A glutamate on one of the target's helices lay at the centre of the binding site, touched by both CDR1 and CDR2 of the starting nanobody. The target was a MarR-family transcriptional regulator from Marvinbryantia formatexigens, possibly one domain of it. None of these nanobodies was made or assayed, and all structures and binding effects are predictions.

Target: MEDSVCGMLIKQINSELEKNANNMLRKDDLTVSQIGALMELDESIEKQMELKELEEVLHIAKPTVVGIVKRLEDKGFVISTRSIQDKRIRIIQLTPLGEECCRRAKERMEQAEMALTSSLTETERRILITLLQKVRNSF

Starting nanobody: QVQLVESGGGLVQPGRSLRLSCAASGYILGLYVVAWYRQAPGKQRELVASITSNDRTNYADSVKGRFTISRDNGKNTVYLQMNSLKPEDTAVYYCNVGNDRYWGQGTQVTVSS

Backbone model:
């Protein structure tokens, strides 16, 4: 089947990307879910979200989000507080340490992107991105 | 050496459309939240639209349904499509990357009958 060649290449490339990401996450003692939560907070306007918002944007169950927040709080990357207006609402705020963690992660992602496409010309890189988006968008 | 360049502004009649572009060098815009802000004379700068690194979008109530933010990672560019323009949309429009970290110079949009 034609998909075995493209699919095989994509699987091989993804395997290398996951291997490199896992190595970096291990050095920082972070899981994929933990860095994902940090990045959502980092990209919010005030570097904070209600817990309910965080579970919605991550598309995960509340007990799982609570566990992620607890571990990030233990590492000093976030602070969990109660809203002054409604103490039933938990607000999760990124700390300066958490912001620095996100900055390092984004630098690594930039380096990984450059390495991934280092054998391509600029024109080839643009075409590749366009084609990958077409394939992704067909799902 | 990070550069952000807004373009696409101009003078248009009410009901017409404009497309603003925010192009970057020195950054991979797809890894950051990108936002459009606007500032009319004598008013505070206000958020118009934002797009996260995961392509989640957010809009000010005043522009919902008329404006669309989008990203082209191949061109390292973020767009603001502005349809059904009104005089109250008149402002300087600014591109912002990374929640106030980097700002462009702005592009003037004037909607006048």

Numbering is sequential along each chain and follows no antibody scheme. That glutamate was E43, in an acidic stretch with E40 and D42, while the target's K106, M109, E110 and E113 formed a second patch under CDR1. All substitutions were in the nanobody. Each mutant was built on and compared with the incumbent, the best design so far.

R101E left predicted binding about the same. R101, in CDR3, had been close to the target's R103, and glutamate removed this like-charge pairing without forming a steady contact. The starting design remained the incumbent.

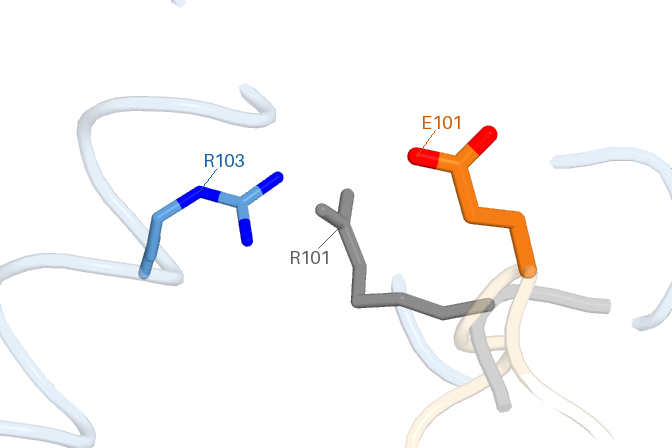
R101E near target R103, with the old side chain gray, the new one orange and target residues blue. Only one of the repeated predictions is pictured each time, with dashes for its possible hydrogen bonds; the text goes by what most predictions agree on, which may be fewer bonds.

S53A was predicted to impair binding severely, and no reliable pose was found. S53, in CDR2, had hydrogen-bonded to the target's E43 through both backbone and side chain. Alanine lacks the hydroxyl, which probably helped anchor the loop on the carboxylate.

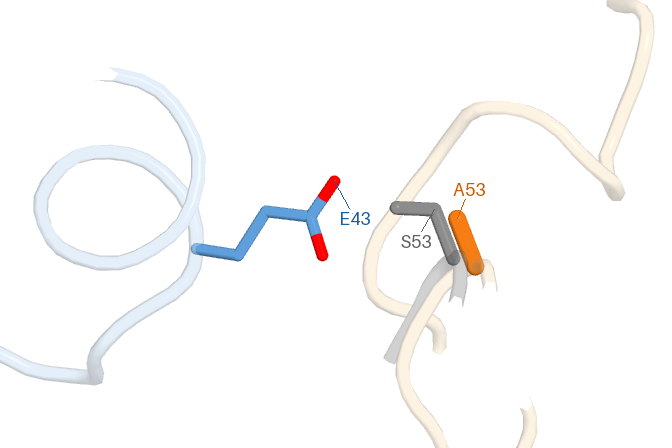
S53A overlaid on the incumbent's pose, with target E43.

With T52L, the modelled interface deteriorated sharply and its geometry became uncertain. T52 in CDR2 had only grazed the target's E43, so lost contacts explain little. Leucine may have been too bulky there.

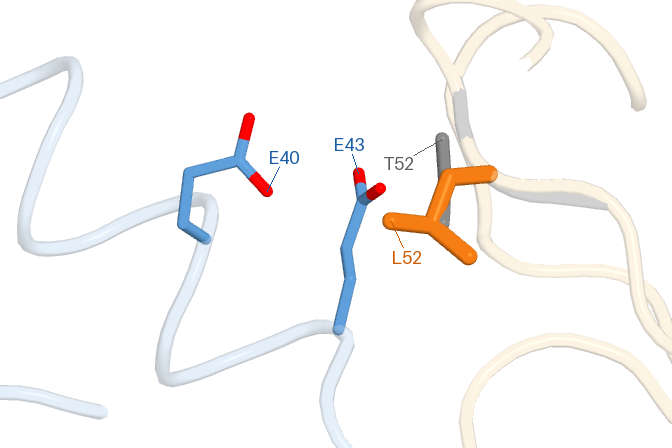
T52L overlaid on the incumbent's pose, with target E40 and E43.

R56W was predicted to impair binding greatly, leaving no dependable pose. R56 in CDR2 had formed a salt bridge with the target's E40 and packed against V57. Tryptophan offers a packing surface but no positive charge.

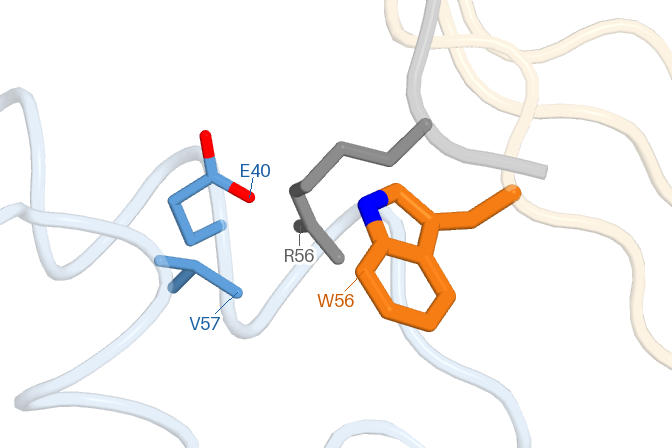
R56W with target E40 and V57.

For L31N/R56T, the modelled interface deteriorated badly, with no settled placement. L31 in CDR1 had rested on the target's M109 and E110, its backbone hydrogen-bonded to K106. Asparagine is less suited to such packing, and threonine cannot form the E40 salt bridge. Either change could have been responsible.

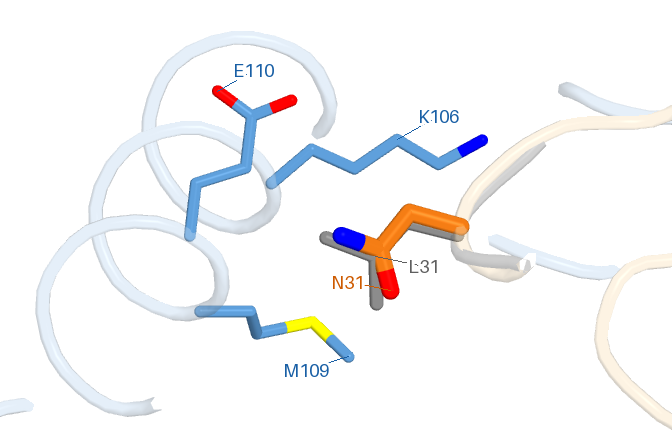
L31N overlaid on the incumbent's pose, with target K106, M109 and E110.

V33H/N99V caused a large predicted loss of binding and could not be positioned reliably. V33 in CDR1 had lain against the target's E43, and N99 in CDR3 had hydrogen-bonded to the backbone of D42 and S44. Valine's side chain cannot make such bonds, though its effect was not separated from that of histidine.

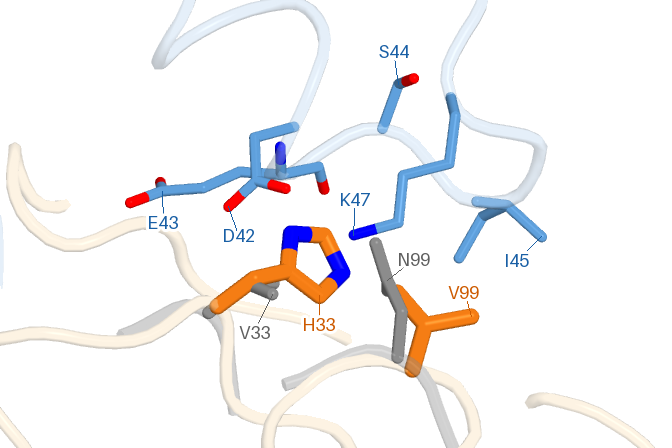
V33H/N99V overlaid on the incumbent's pose, with target D42, E43 and S44.

D55T/R56H was also predicted to impair binding severely, without a trustworthy pose. D55 in CDR2 had no steady partner. The likelier cause was replacing arginine with the shorter, mostly neutral histidine opposite the target's E40.

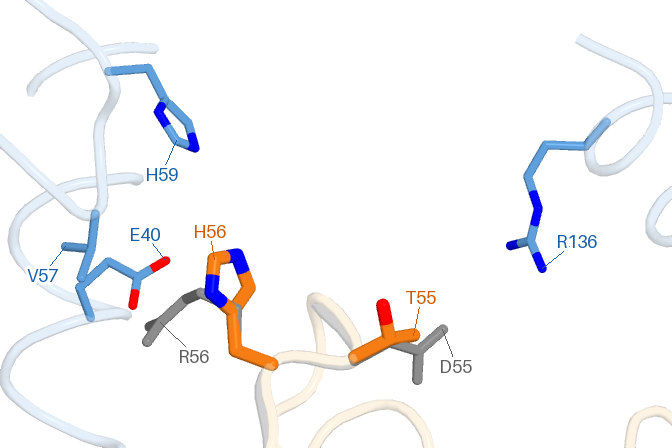
D55T/R56H overlaid on the incumbent's pose, with target E40 and V57.

Y27A made the modelled interface deteriorate greatly, leaving the pose unresolved. Y27 had only brushed the target's E110, so its contacts do not account for this. The ring may have supported the shape of CDR1.

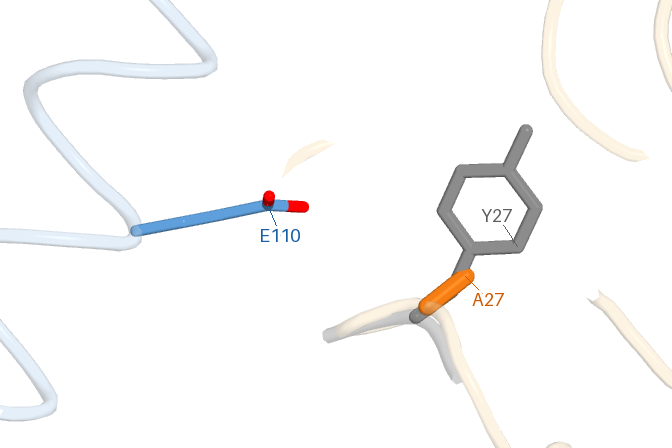
Y27A overlaid on the incumbent's pose, with target E110.

T52E was predicted to impair binding heavily and gave no reliable complex. It would bring another negative charge near the target's E40 and E43. Since neutral leucine had also fared badly, limited room may explain both results.

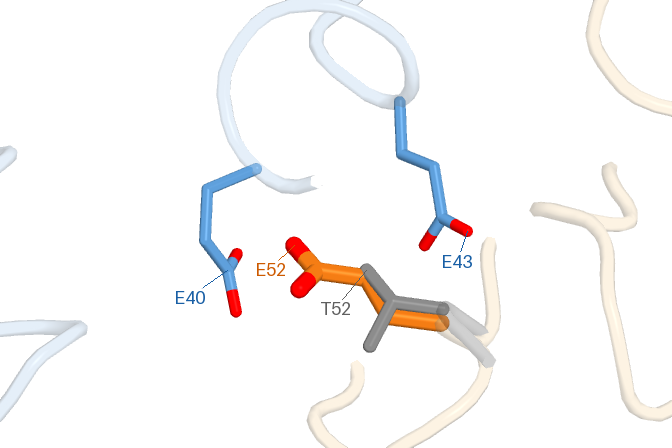
T52E overlaid on the incumbent's pose, with target E40 and E43.

In Y32F/N54P, the modelled interface deteriorated steeply and the placement was uncertain. Y32 in CDR1 had packed against the target's K106 and hydrogen-bonded to E110, while N54 in CDR2 had hydrogen-bonded to E40. The pair removed both side-chain donors, and proline may also have distorted the loop.

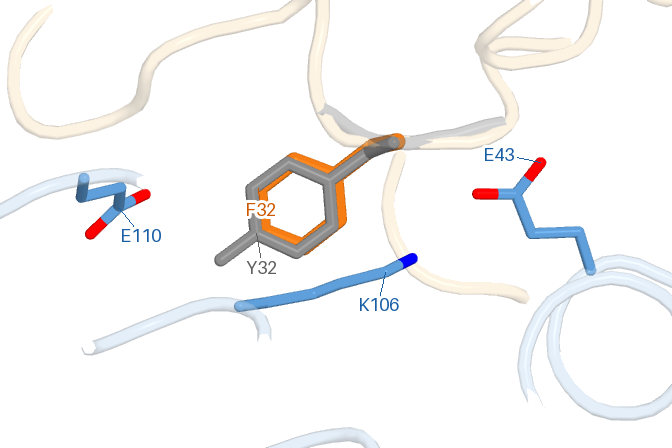
Y32F overlaid on the incumbent's pose, with target K106 and E110.

D55E/R56Y strongly impaired predicted binding, again without a dependable pose. Position 55 kept its charge, but tyrosine could not replace the salt bridge from R56 to the target's E40, which was probably the greater loss.

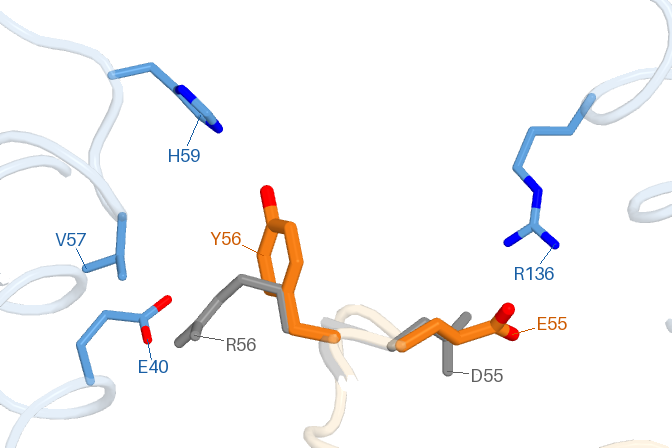
D55E/R56Y overlaid on the incumbent's pose, with target E40 and V57.

V33R was predicted to improve binding and became the incumbent. Like valine, arginine packed against the target's E43, with no salt bridge evident. The contacts therefore do not explain the gain, although a positive charge might suit this acidic stretch.

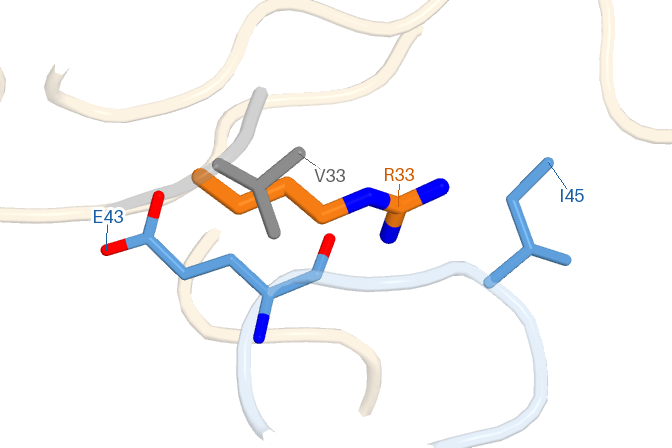
V33R with target E43 and I45.

With Y27N/S53L, the modelled interface deteriorated drastically and no pose was convincing. The mutant lacked both the CDR1 ring near the target's E110 and the hydroxyl bonded to E43. Alanine at either position had already been very damaging, so both changes may have contributed.

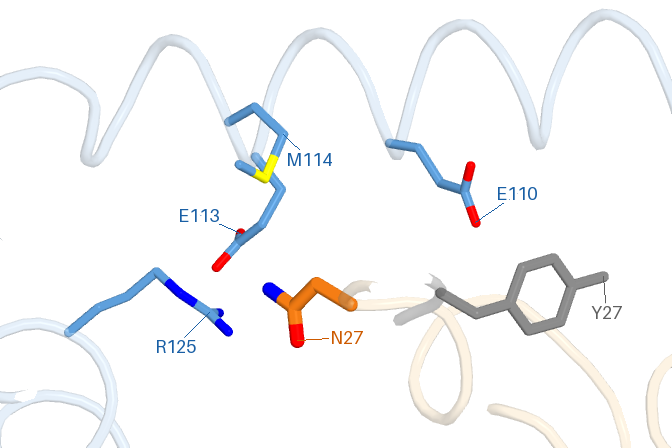
Y27N overlaid on the incumbent's pose, with target E110 and E113.

I28H/R33A/N54R improved the modelled interface and took over as the incumbent. In CDR1, H28 kept isoleucine's packing against the target's E110 and E113, adding side-chain hydrogen bonds to E110 and R125 and a backbone bond to E110. A33 still touched E43. R54 turned the hydrogen bond with E40 into a salt bridge, so that two arginines now engaged this glutamate. The gain could not be assigned to any one substitution.

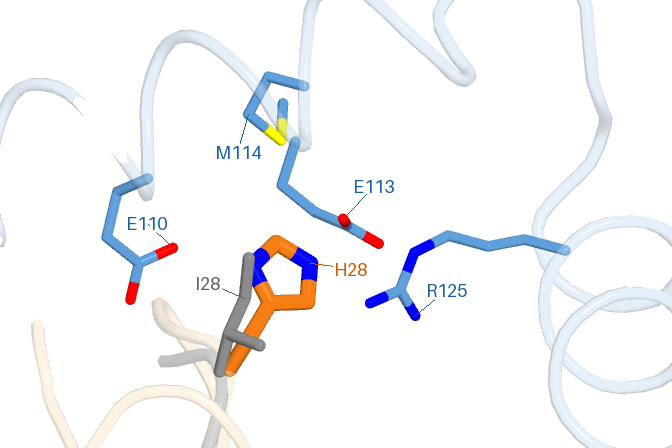
I28H with target E110, E113 and R125.

H28I/N99W was predicted to improve binding further and became the incumbent. Restoring isoleucine gave up the hydrogen bonds at position 28 but kept the packing. N99 had by then been bonded to the target's D42 backbone and packed against K47. W99 instead bonded to the E43 backbone and lay across E43, S44, I45 and K47. A broad ring with its own donor plausibly suited this loop, although tryptophan was not tried alone.

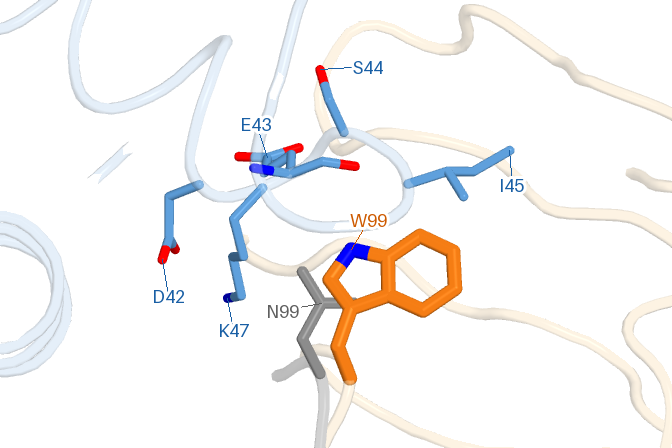
N99W with target D42, E43, S44, I45 and K47.

R56L was predicted to impair binding greatly. Leucine held neither the target's E40 nor V57. The backbone of framework residue N73 also lost a hydrogen bond to the target's Q133, while the backbone of I28 gained one to E110. Even with R54 present, the second arginine appeared necessary.

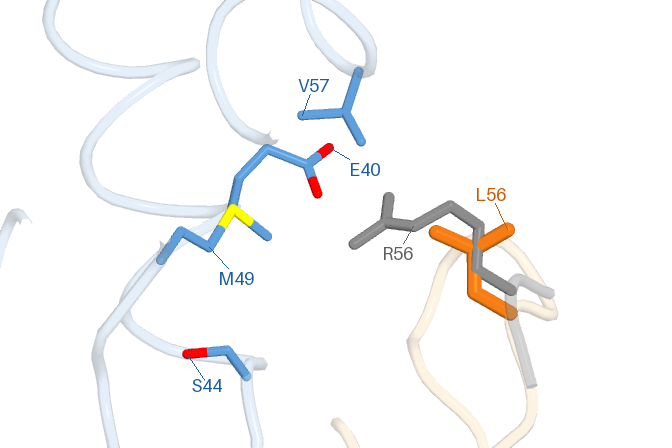
R56L with target E40 and V57.

With A33I, the modelled interface deteriorated. Isoleucine still packed against the target's E43, but the bond from nanobody N73 to Q133 disappeared. Size alone seems an unlikely cause, because arginine had outperformed valine here. Branching next to the backbone, shared by valine and isoleucine, may have fitted poorly.

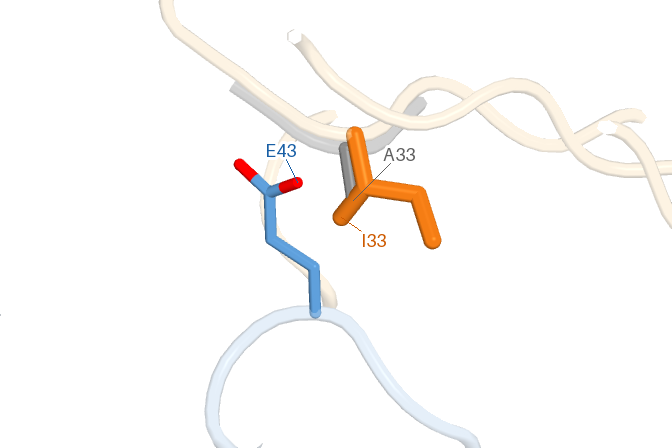
A33I with target E43.

Y32R/A33P/W99N was predicted to impair binding severely. R32 formed a salt bridge with the target's E110 but lost tyrosine's packing, P33 still touched E43, and N99 only skimmed D42 and K47. The nanobody's L31 and N73 lost their backbone bonds to K106 and Q133, and framework L47 left I45. The new salt bridge did not compensate for these combined losses.

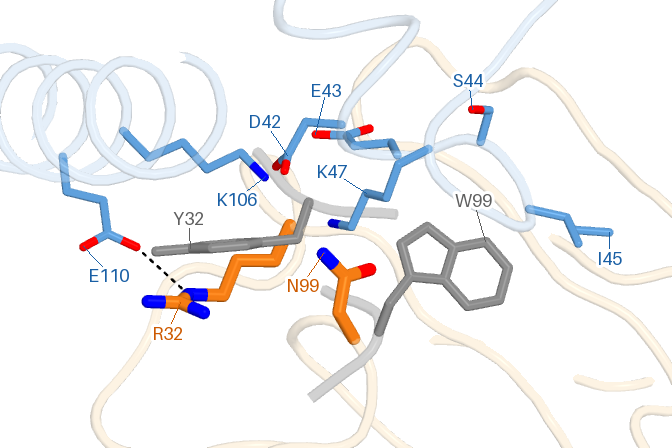
Y32R and W99N with target E43, I45, K47, K106 and E110.

The best design overall was the one produced by H28I/N99W, which differed from the start by V33A/N54R/N99W. Its predicted binding was far better than that of the starting nanobody, and its interface was modelled with moderate confidence.

Final nanobody: QVQLVESGGGLVQPGRSLRLSCAASGYILGLYAVAWYRQAPGKQRELVASITSRDRTNYADSVKGRFTISRDNGKNTVYLQMNSLKPEDTAVYYCNVGWDRYWGQGTQVTVSS

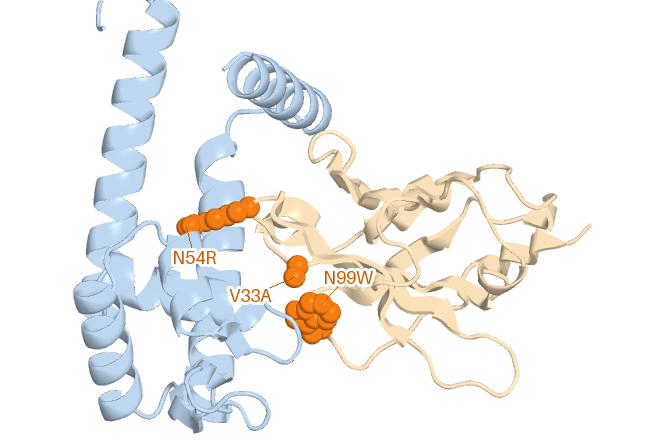
The final complex, with the target pale blue, the nanobody pale orange and side chains that differ from the start as orange spheres.

The predictions favored a binder that met the target's acidic stretch with positive charge and hydrogen-bond donors: arginine at 56 and probably 54 for E40, and serine at 53 for E43. Tryptophan at 99 appeared to suit the loop from S44 to K47, with nanobody L47 and N58 also packing against I45. On the second patch, the best model used hydrophobic I28 and L31, with Y32 providing both a ring and a hydroxyl for the target's E110. At 33, alanine was preferred to isoleucine, and arginine to valine. The predictions argued against neutral replacements for R56, longer side chains at 52, and removal of the S53 hydroxyl or the Y27 ring, even though T52 and Y27 had scarcely touched the target at the start.